User: My target is a bacterial SinR family protein, possibly just one domain of it: MTVYLVSYDLNTPGQKHQKLLEAIKKYPGWARISESCYAIKTNSTVQAVYDALAAIIDRNDQLYIITVSKPWTGFGPKEVNEWLDSNL

My starting binder is this nanobody: EVQLVESGGGLVQPGGSLRLSCAASGFTFSEYEMSWVRQAPGKGLEWVSYISYSGRITNYADSVKGRFTISRDNSKNTLYLQMNSLRAEDTASYYCARYALVGALYDVWGQGTLVTVSS

Here is the predicted structure of the unmutated complex.
């Protein structure tokens, strides 16, 4: 499986934000990095991930899907740090 | 232990208002996004509203938008739902739910508080 960062910026969140969160959290692995950035772990390609999530948002929203791996560093909740250690 | 406890439900007439509270304990409340989710008698769960961990981002189901307001006070470890212009269709048990940081969508639920909107 590959780990991607999913970074987004929604101009008018509303119900599409809830739908986006639900879609992200259906992937086999995920962790919240920030209010607008998630890590996901999946067998899907980067393009397949983009196509699935882009269908939820509007043309004026931003969406980036970026492959990530170790090494990593940062500061945040212990549960997220452990997820990154285990999955990257 | 991690707990969410809702209060503020009751019987109210159509057009009335109620304020629900959700008291959080046993975890760092300010790290977690929260939602209100409701279940009408004999029906499935319906997402009502979302608030980000900072409180900066709020979202609503179309059925409640303009009538309900979600808020949080991170210094008091409390989530709120202000419900105005209540309708019979709003009759449900209302649950506060904590978004997981990893894995599941929600990982902690309250026991719920019943709101009945009736003439």
């Amino acid at each position: 499986m590959t780990v991607y960062l999913v970074s987004y910026d929604l101009n008018t969140p509303g119900q599409k934000h809830q739908k986006l969160l639900e879609a992200i959290k259906k992937y086999p692995g995920w962790a919240r990095i920030s209010e607008s950035c998630y890590a996901i772990k999946t067998n899907s390609t980067v393009q397949a991930v983009y196509d699935a999530l882009a269908a939820i948002i509007d043309r004026n929203d931003q969406l980036y899907i970026i492959t990530v791996s170790k090494p990593w560093t940062g500061f945040g909740p212990k549960e997220v740090n452990e997820w990154l250690d285990s999955n990257l | 232990e991690v707990q969410l406890v809702e209060s503020g439900g009751g019987l109210v007439q159509p057009g009335g208002s109620l304020r629900l509270s959700c008291a959080a304990s046993g975890f760092t409340f300010s790290e977690y996004e929260m939602s209100w989710v409701r279940q009408a008698p004999g029906k499935g769960l319906e997402w009502v509203s979302y608030i980000s961990y900072s409180g900066r981002i709020t979202n609503y189901a179309d059925s409640v938008k303009g009538r309900f307001t979600i808020s949080r006070d991170n210094s008091k470890n409390t989530l709120y739902l202000q419900m105005n212009s209540l309708r019979a269709e709003d009759t449900a048990s209302y649950y506060c739910a904590r978004y997981a940081l990893v894995g599941a969508l929600y990982d902690v639920w309250g026991q719920g508080t019943l709101v009945t909107v009736s003439s």

How does it sit on the target?

Model: All structures here are computed, and each mutation's effect is inferred from a predicted complex rather than measured. Numbering runs sequentially along each chain, without an antibody scheme.

In the binder's CDR1, E33 forms a salt bridge with target R32. In CDR2, S52 and S54 hydrogen-bond to target E35, while Y50 rests against target H17 and L21. CDR3 makes backbone hydrogen bonds to the target strand carrying W30 and R32, and lays L101 and V102 against target A31, P77, V80 and W83.

User: What does S52K in CDR2 do?

Model: Predicted affinity decreases, so the starting design remains the running best. Serine fits against target E35 and hydrogen-bonds to it. Lysine offers a complementary charge but may be too long, though the variant has no reliable pose to confirm that.

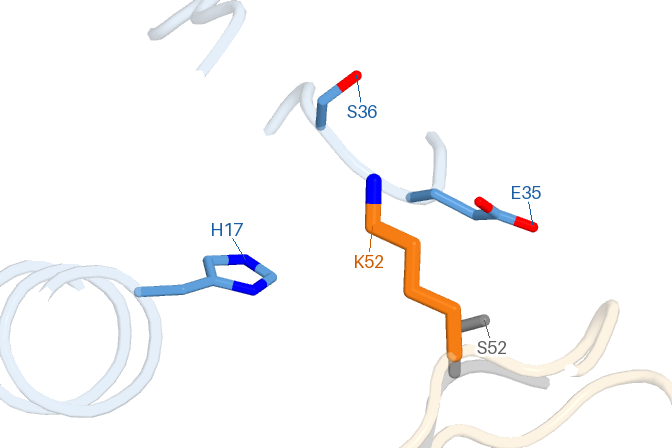
S52K near target H17, E35 and S36, with the old side chain gray, the new one orange and target residues blue. Throughout, dashed lines are the polar contacts of just the one model drawn; only those that persist from model to model count as bonds in the text.

User: And G103D in CDR3?

Model: It ranks better and becomes the running best. Glycine bonds to target W30 through its backbone alone. Aspartate keeps backbone bonding and adds side-chain hydrogen bonds to target W83 and the W30 backbone, plausibly fastening the loop to the strand. Elsewhere, binder E33 and Y99 reach target K25, while the framework loses contacts with target Q15 and Q18.

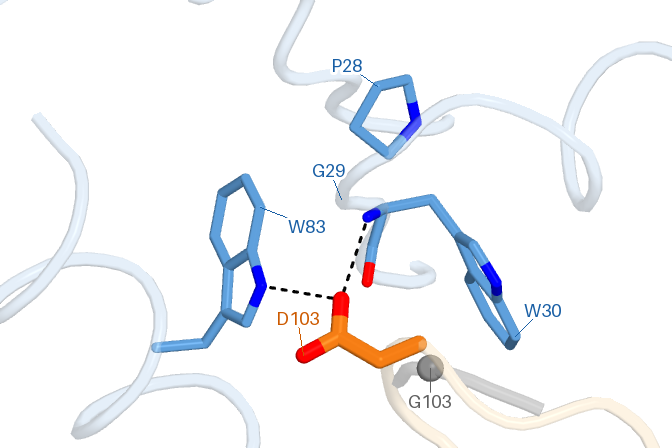
G103D beside target G29, W30 and W83.

User: What about S52T/Y99F, in CDR2 and CDR3?

Model: The pair is expected to reduce affinity and is dropped. Threonine keeps serine's hydrogen bond to target E35, and phenylalanine lies against target K25 as tyrosine does. However, binder E33 loses its salt bridge to K25 and sits near the like-charged E35. That may be the cost, but neither mutation can be singled out.

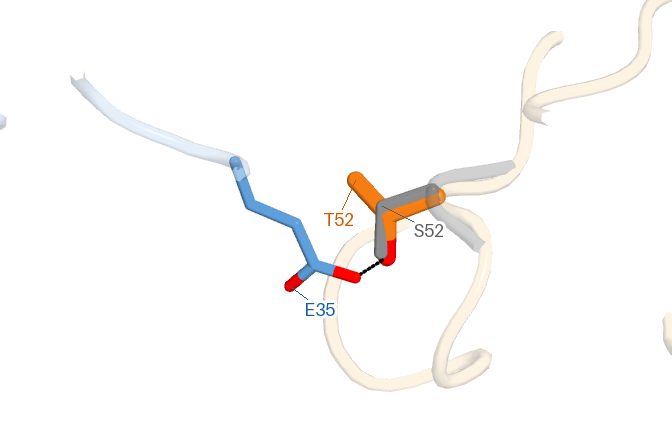
S52T beside target E35.

User: How does N59L/D103F fare, in those same loops?

Model: It ranks far worse and is discarded. Binder N59 hydrogen-bonds to target G14 and H17, and binder D103 to target W30 and W83. Hydrophobic side chains cannot supply those bonds, a likely reason, although the variant cannot be placed with confidence.

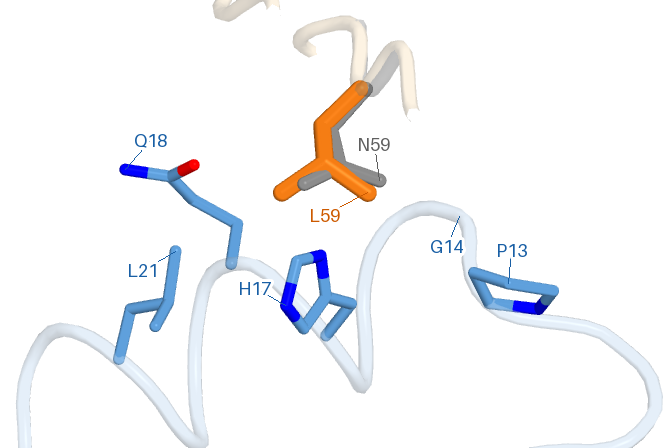
N59L, laid onto the earlier design's pose, near target G14, H17 and Q18.

User: What happens with L101I in CDR3?

Model: Predicted affinity decreases, so leucine stays. Both residues pair with the backbone of target R32 and touch target P77 and V80. Isoleucine also leans on R32, while binder Y99 leaves target K25. Branching close to the backbone may fit less well here.

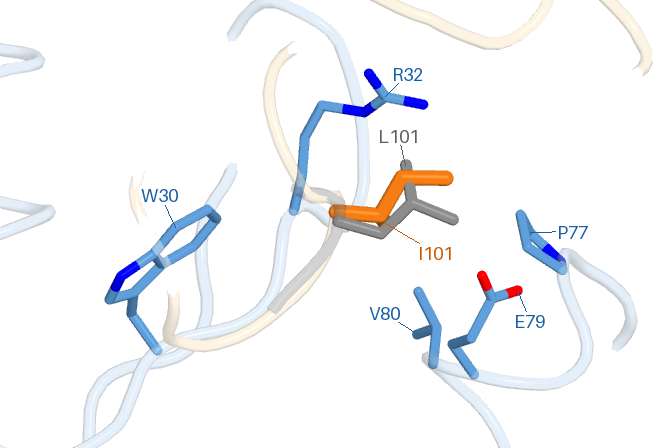
L101I among target R32, P77 and V80.

User: And Y99W?

Model: The ranking is essentially unchanged, and the running best keeps tyrosine. The larger ring retains the contact with target K25 and extends to target Q18. Binder W47 and D62 regain target Q15, and binder A100 regains target W30, yet the extra contact brings no evident advantage.

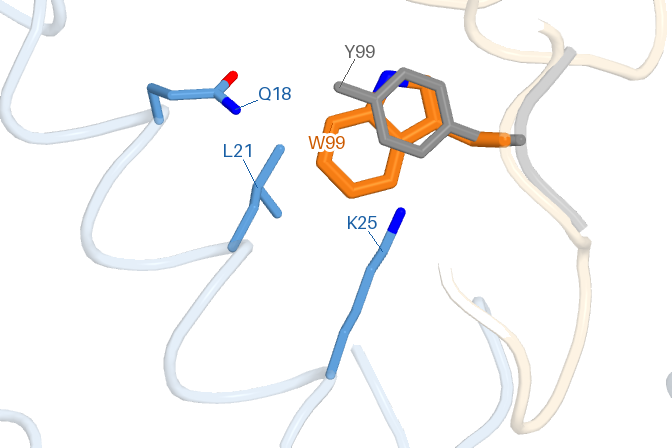
Y99W near target Q18, L21 and K25.

User: What does S54Y do in CDR2?

Model: It is expected to reduce affinity, so serine stays. Serine hydrogen-bonds to target E35 through both backbone and side chain, whereas tyrosine only grazes it. Binder Y53 also loses its backbone bond to E35, suggesting that this loop needs a small residue to close around the carboxylate.

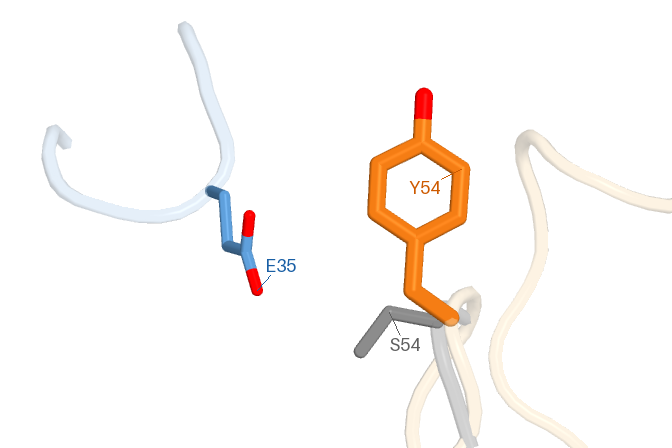
S54Y beside target E35, with the old binder laid onto the new pose.

User: How about D103E?

Model: This round ranks worse, and aspartate is retained. Glutamate still hydrogen-bonds to target W83, keeps the backbone pairing with target W30 and now touches target G29. It loses the other bonds to W30, though, so the extra methylene probably carries the same charge out of position.

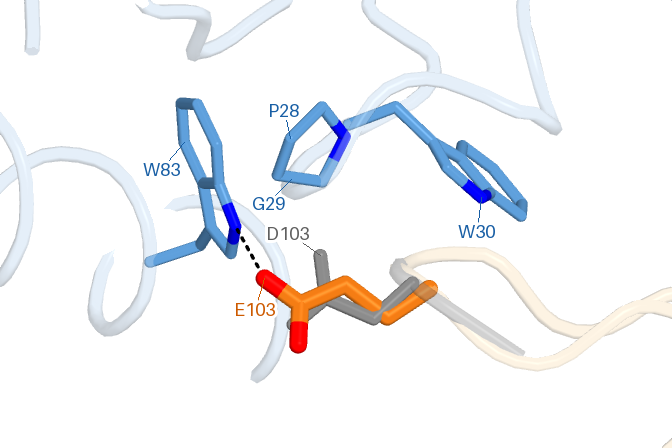
D103E beside target G29, W30 and W83.

User: What comes of Y99D/D103G?

Model: Predicted affinity increases, making this the running best. Where tyrosine merely rests against target K25, D99 forms a salt bridge with it. Position 103 gives up its side-chain bonds, and binder E33 loses its links to target K25 and Y38. This design differs from the start only by Y99D, so the advance over the start belongs to that mutation, probably through the new charge pair.

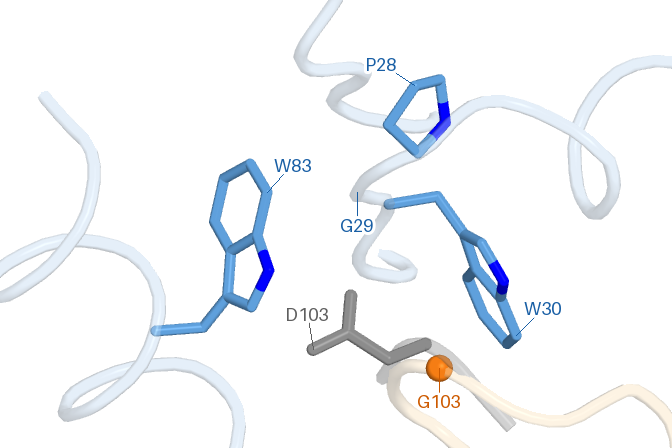
D103G beside target G29, W30 and W83.

User: And V102I in CDR3?

Model: Predicted affinity holds about level, so the running best keeps valine. Both side chains sit against target A31 and W83, and the added carbon finds no new partner.

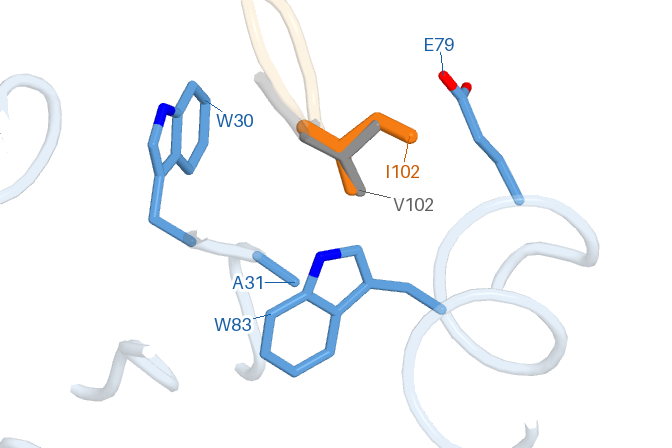
V102I near target A31 and W83.

User: What about E31T/Y53F/L105I/Y106F, across all three CDRs?

Model: The set is expected to reduce affinity sharply and is dropped. Binder position 31 keeps its backbone bond to target R32 but leaves target P77. Position 53 stays against target R32 and E35 but leaves target S34. Position 105 no longer settles on target K25, and 106 loses its faint contact with target Q18. These losses may add up, but their shares cannot be separated.

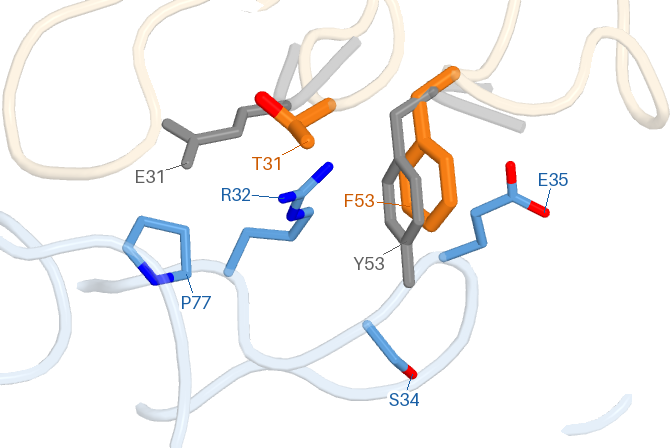
Y53F and E31T near target R32, S34, E35 and P77.

User: How does L101V compare?

Model: It ranks worse, leaving leucine in place. Valine preserves the backbone pairing with target R32 and the contact with target V80, but trades target P77 for packing against R32 and E79. Binder E31 loses P77 too. Together with L101I, this suggests that leucine's shape suits the site better than a beta-branched one.

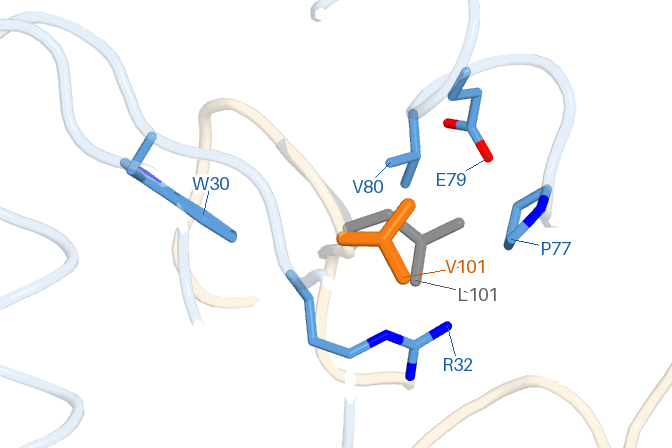
L101V among target R32, P77, E79 and V80.

User: What does E33N/N59F do?

Model: Predicted affinity decreases steeply, and neither mutation is kept. Neutral N33 loses the salt bridge and hardly reaches target R32. F59 lies against target P13, G14 and H17 without asparagine's hydrogen bonds, and binder Y50 comes away from H17. Either polar loss could matter, and the new packing apparently fails to compensate.

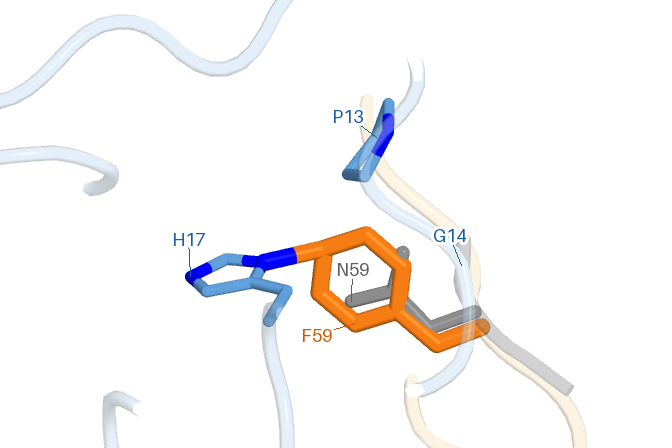
N59F beside target P13, G14 and H17.

User: What about G103D, now with D99 present?

Model: It is expected to enhance affinity and joins the running best. Aspartate again supplements glycine's backbone bonding with side-chain bonds to target W30 and W83. Binder N59 shifts from target G14 to Q18, and binder D62 hydrogen-bonds to target Q15. The mutation is therefore favored in both backgrounds.

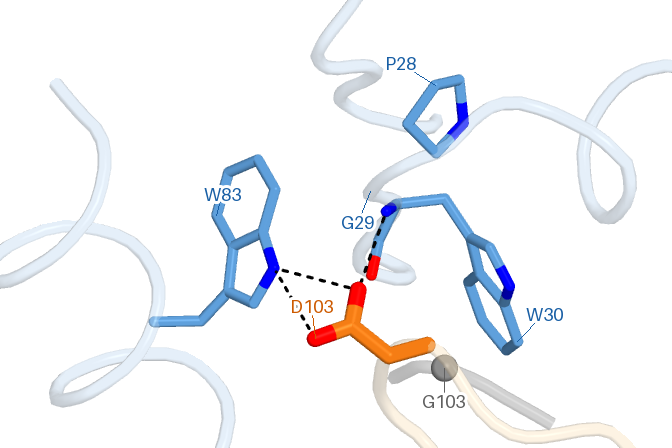
G103D near target P28, W30 and W83.

User: And E31I/E33D/V102I/A104S, in CDR1 and CDR3?

Model: The combination ranks better, and all four carry forward into the running best. I31 keeps the backbone bond to target R32 and the contact with target P77, while the shorter D33 preserves the salt bridge to R32. I102 touches target A31, V80 and W83 as valine does, and S104, like alanine, only brushes target W30. Binder Y53 loses its backbone bond to target E35. These contacts do not explain the gain, and no single mutation can take the credit.

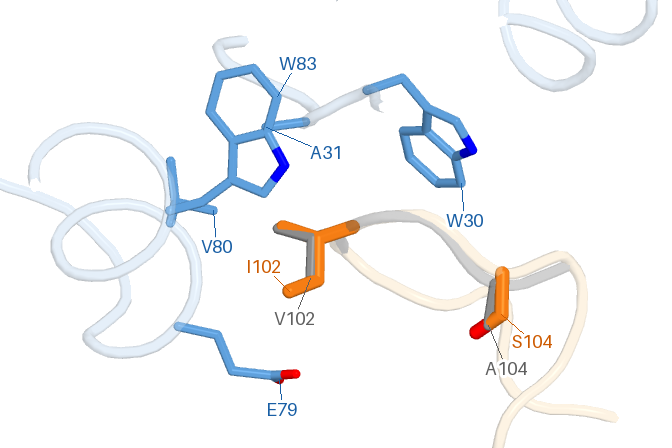
V102I and A104S near target W30, A31, V80 and W83.

User: What happens with D99H?

Model: A large decrease in affinity is predicted, so aspartate stays. Histidine replaces the salt bridge to target K25 with a hydrogen bond, while binder Y32 and N59 lose bonds to target E79 and Q18, respectively. As with Y99D, the inference is that negative charge serves this position better than a ring.

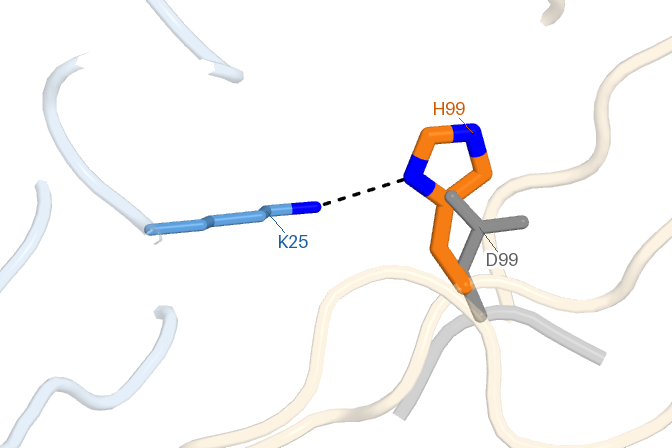
D99H beside target K25.

User: Which design is best overall?

Model: The one carrying E31I/E33D/Y99D/V102I/G103D/A104S, which ranks far better than the start and has a confidently predicted interface: EVQLVESGGGLVQPGGSLRLSCAASGFTFSIYDMSWVRQAPGKGLEWVSYISYSGRITNYADSVKGRFTISRDNSKNTLYLQMNSLRAEDTASYYCARDALIDSLYDVWGQGTLVTVSS

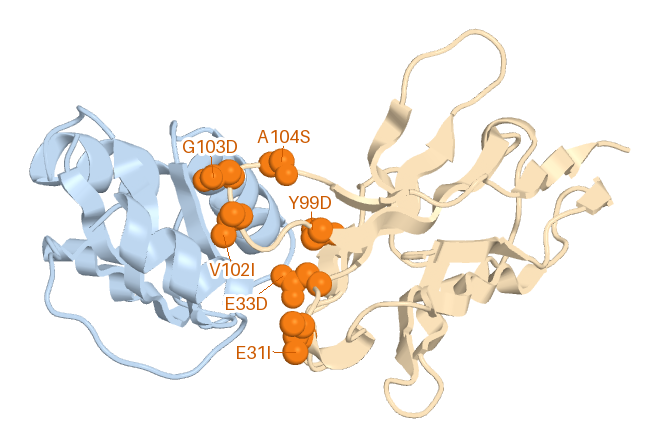
The whole final complex, with the target pale blue, the binder pale orange and side chains that differ from the start as orange spheres.

User: What does this target want from a binder?

Model: The predictions favor well-placed acidic side chains: aspartate at binder 99 for target K25, aspartate or glutamate at 33 for target R32, and aspartate at 103 to hydrogen-bond with target W30 and W83. Alongside these, they favor backbone pairing between CDR3 and the target strand, with leucine at 101 and valine or isoleucine at 102 covering the target's hydrophobic A31, P77, V80 and W83. In CDR2, they favor small serines at 52 and 54 around target E35.

Asparagine at binder 59 and leucine at 105 also look worth keeping, though that evidence comes only from combined mutations. The predictions argue against bulky residues at 52 or 54, beta-branching at 101, lengthening the acid at 103 and giving up the negative charge at 99.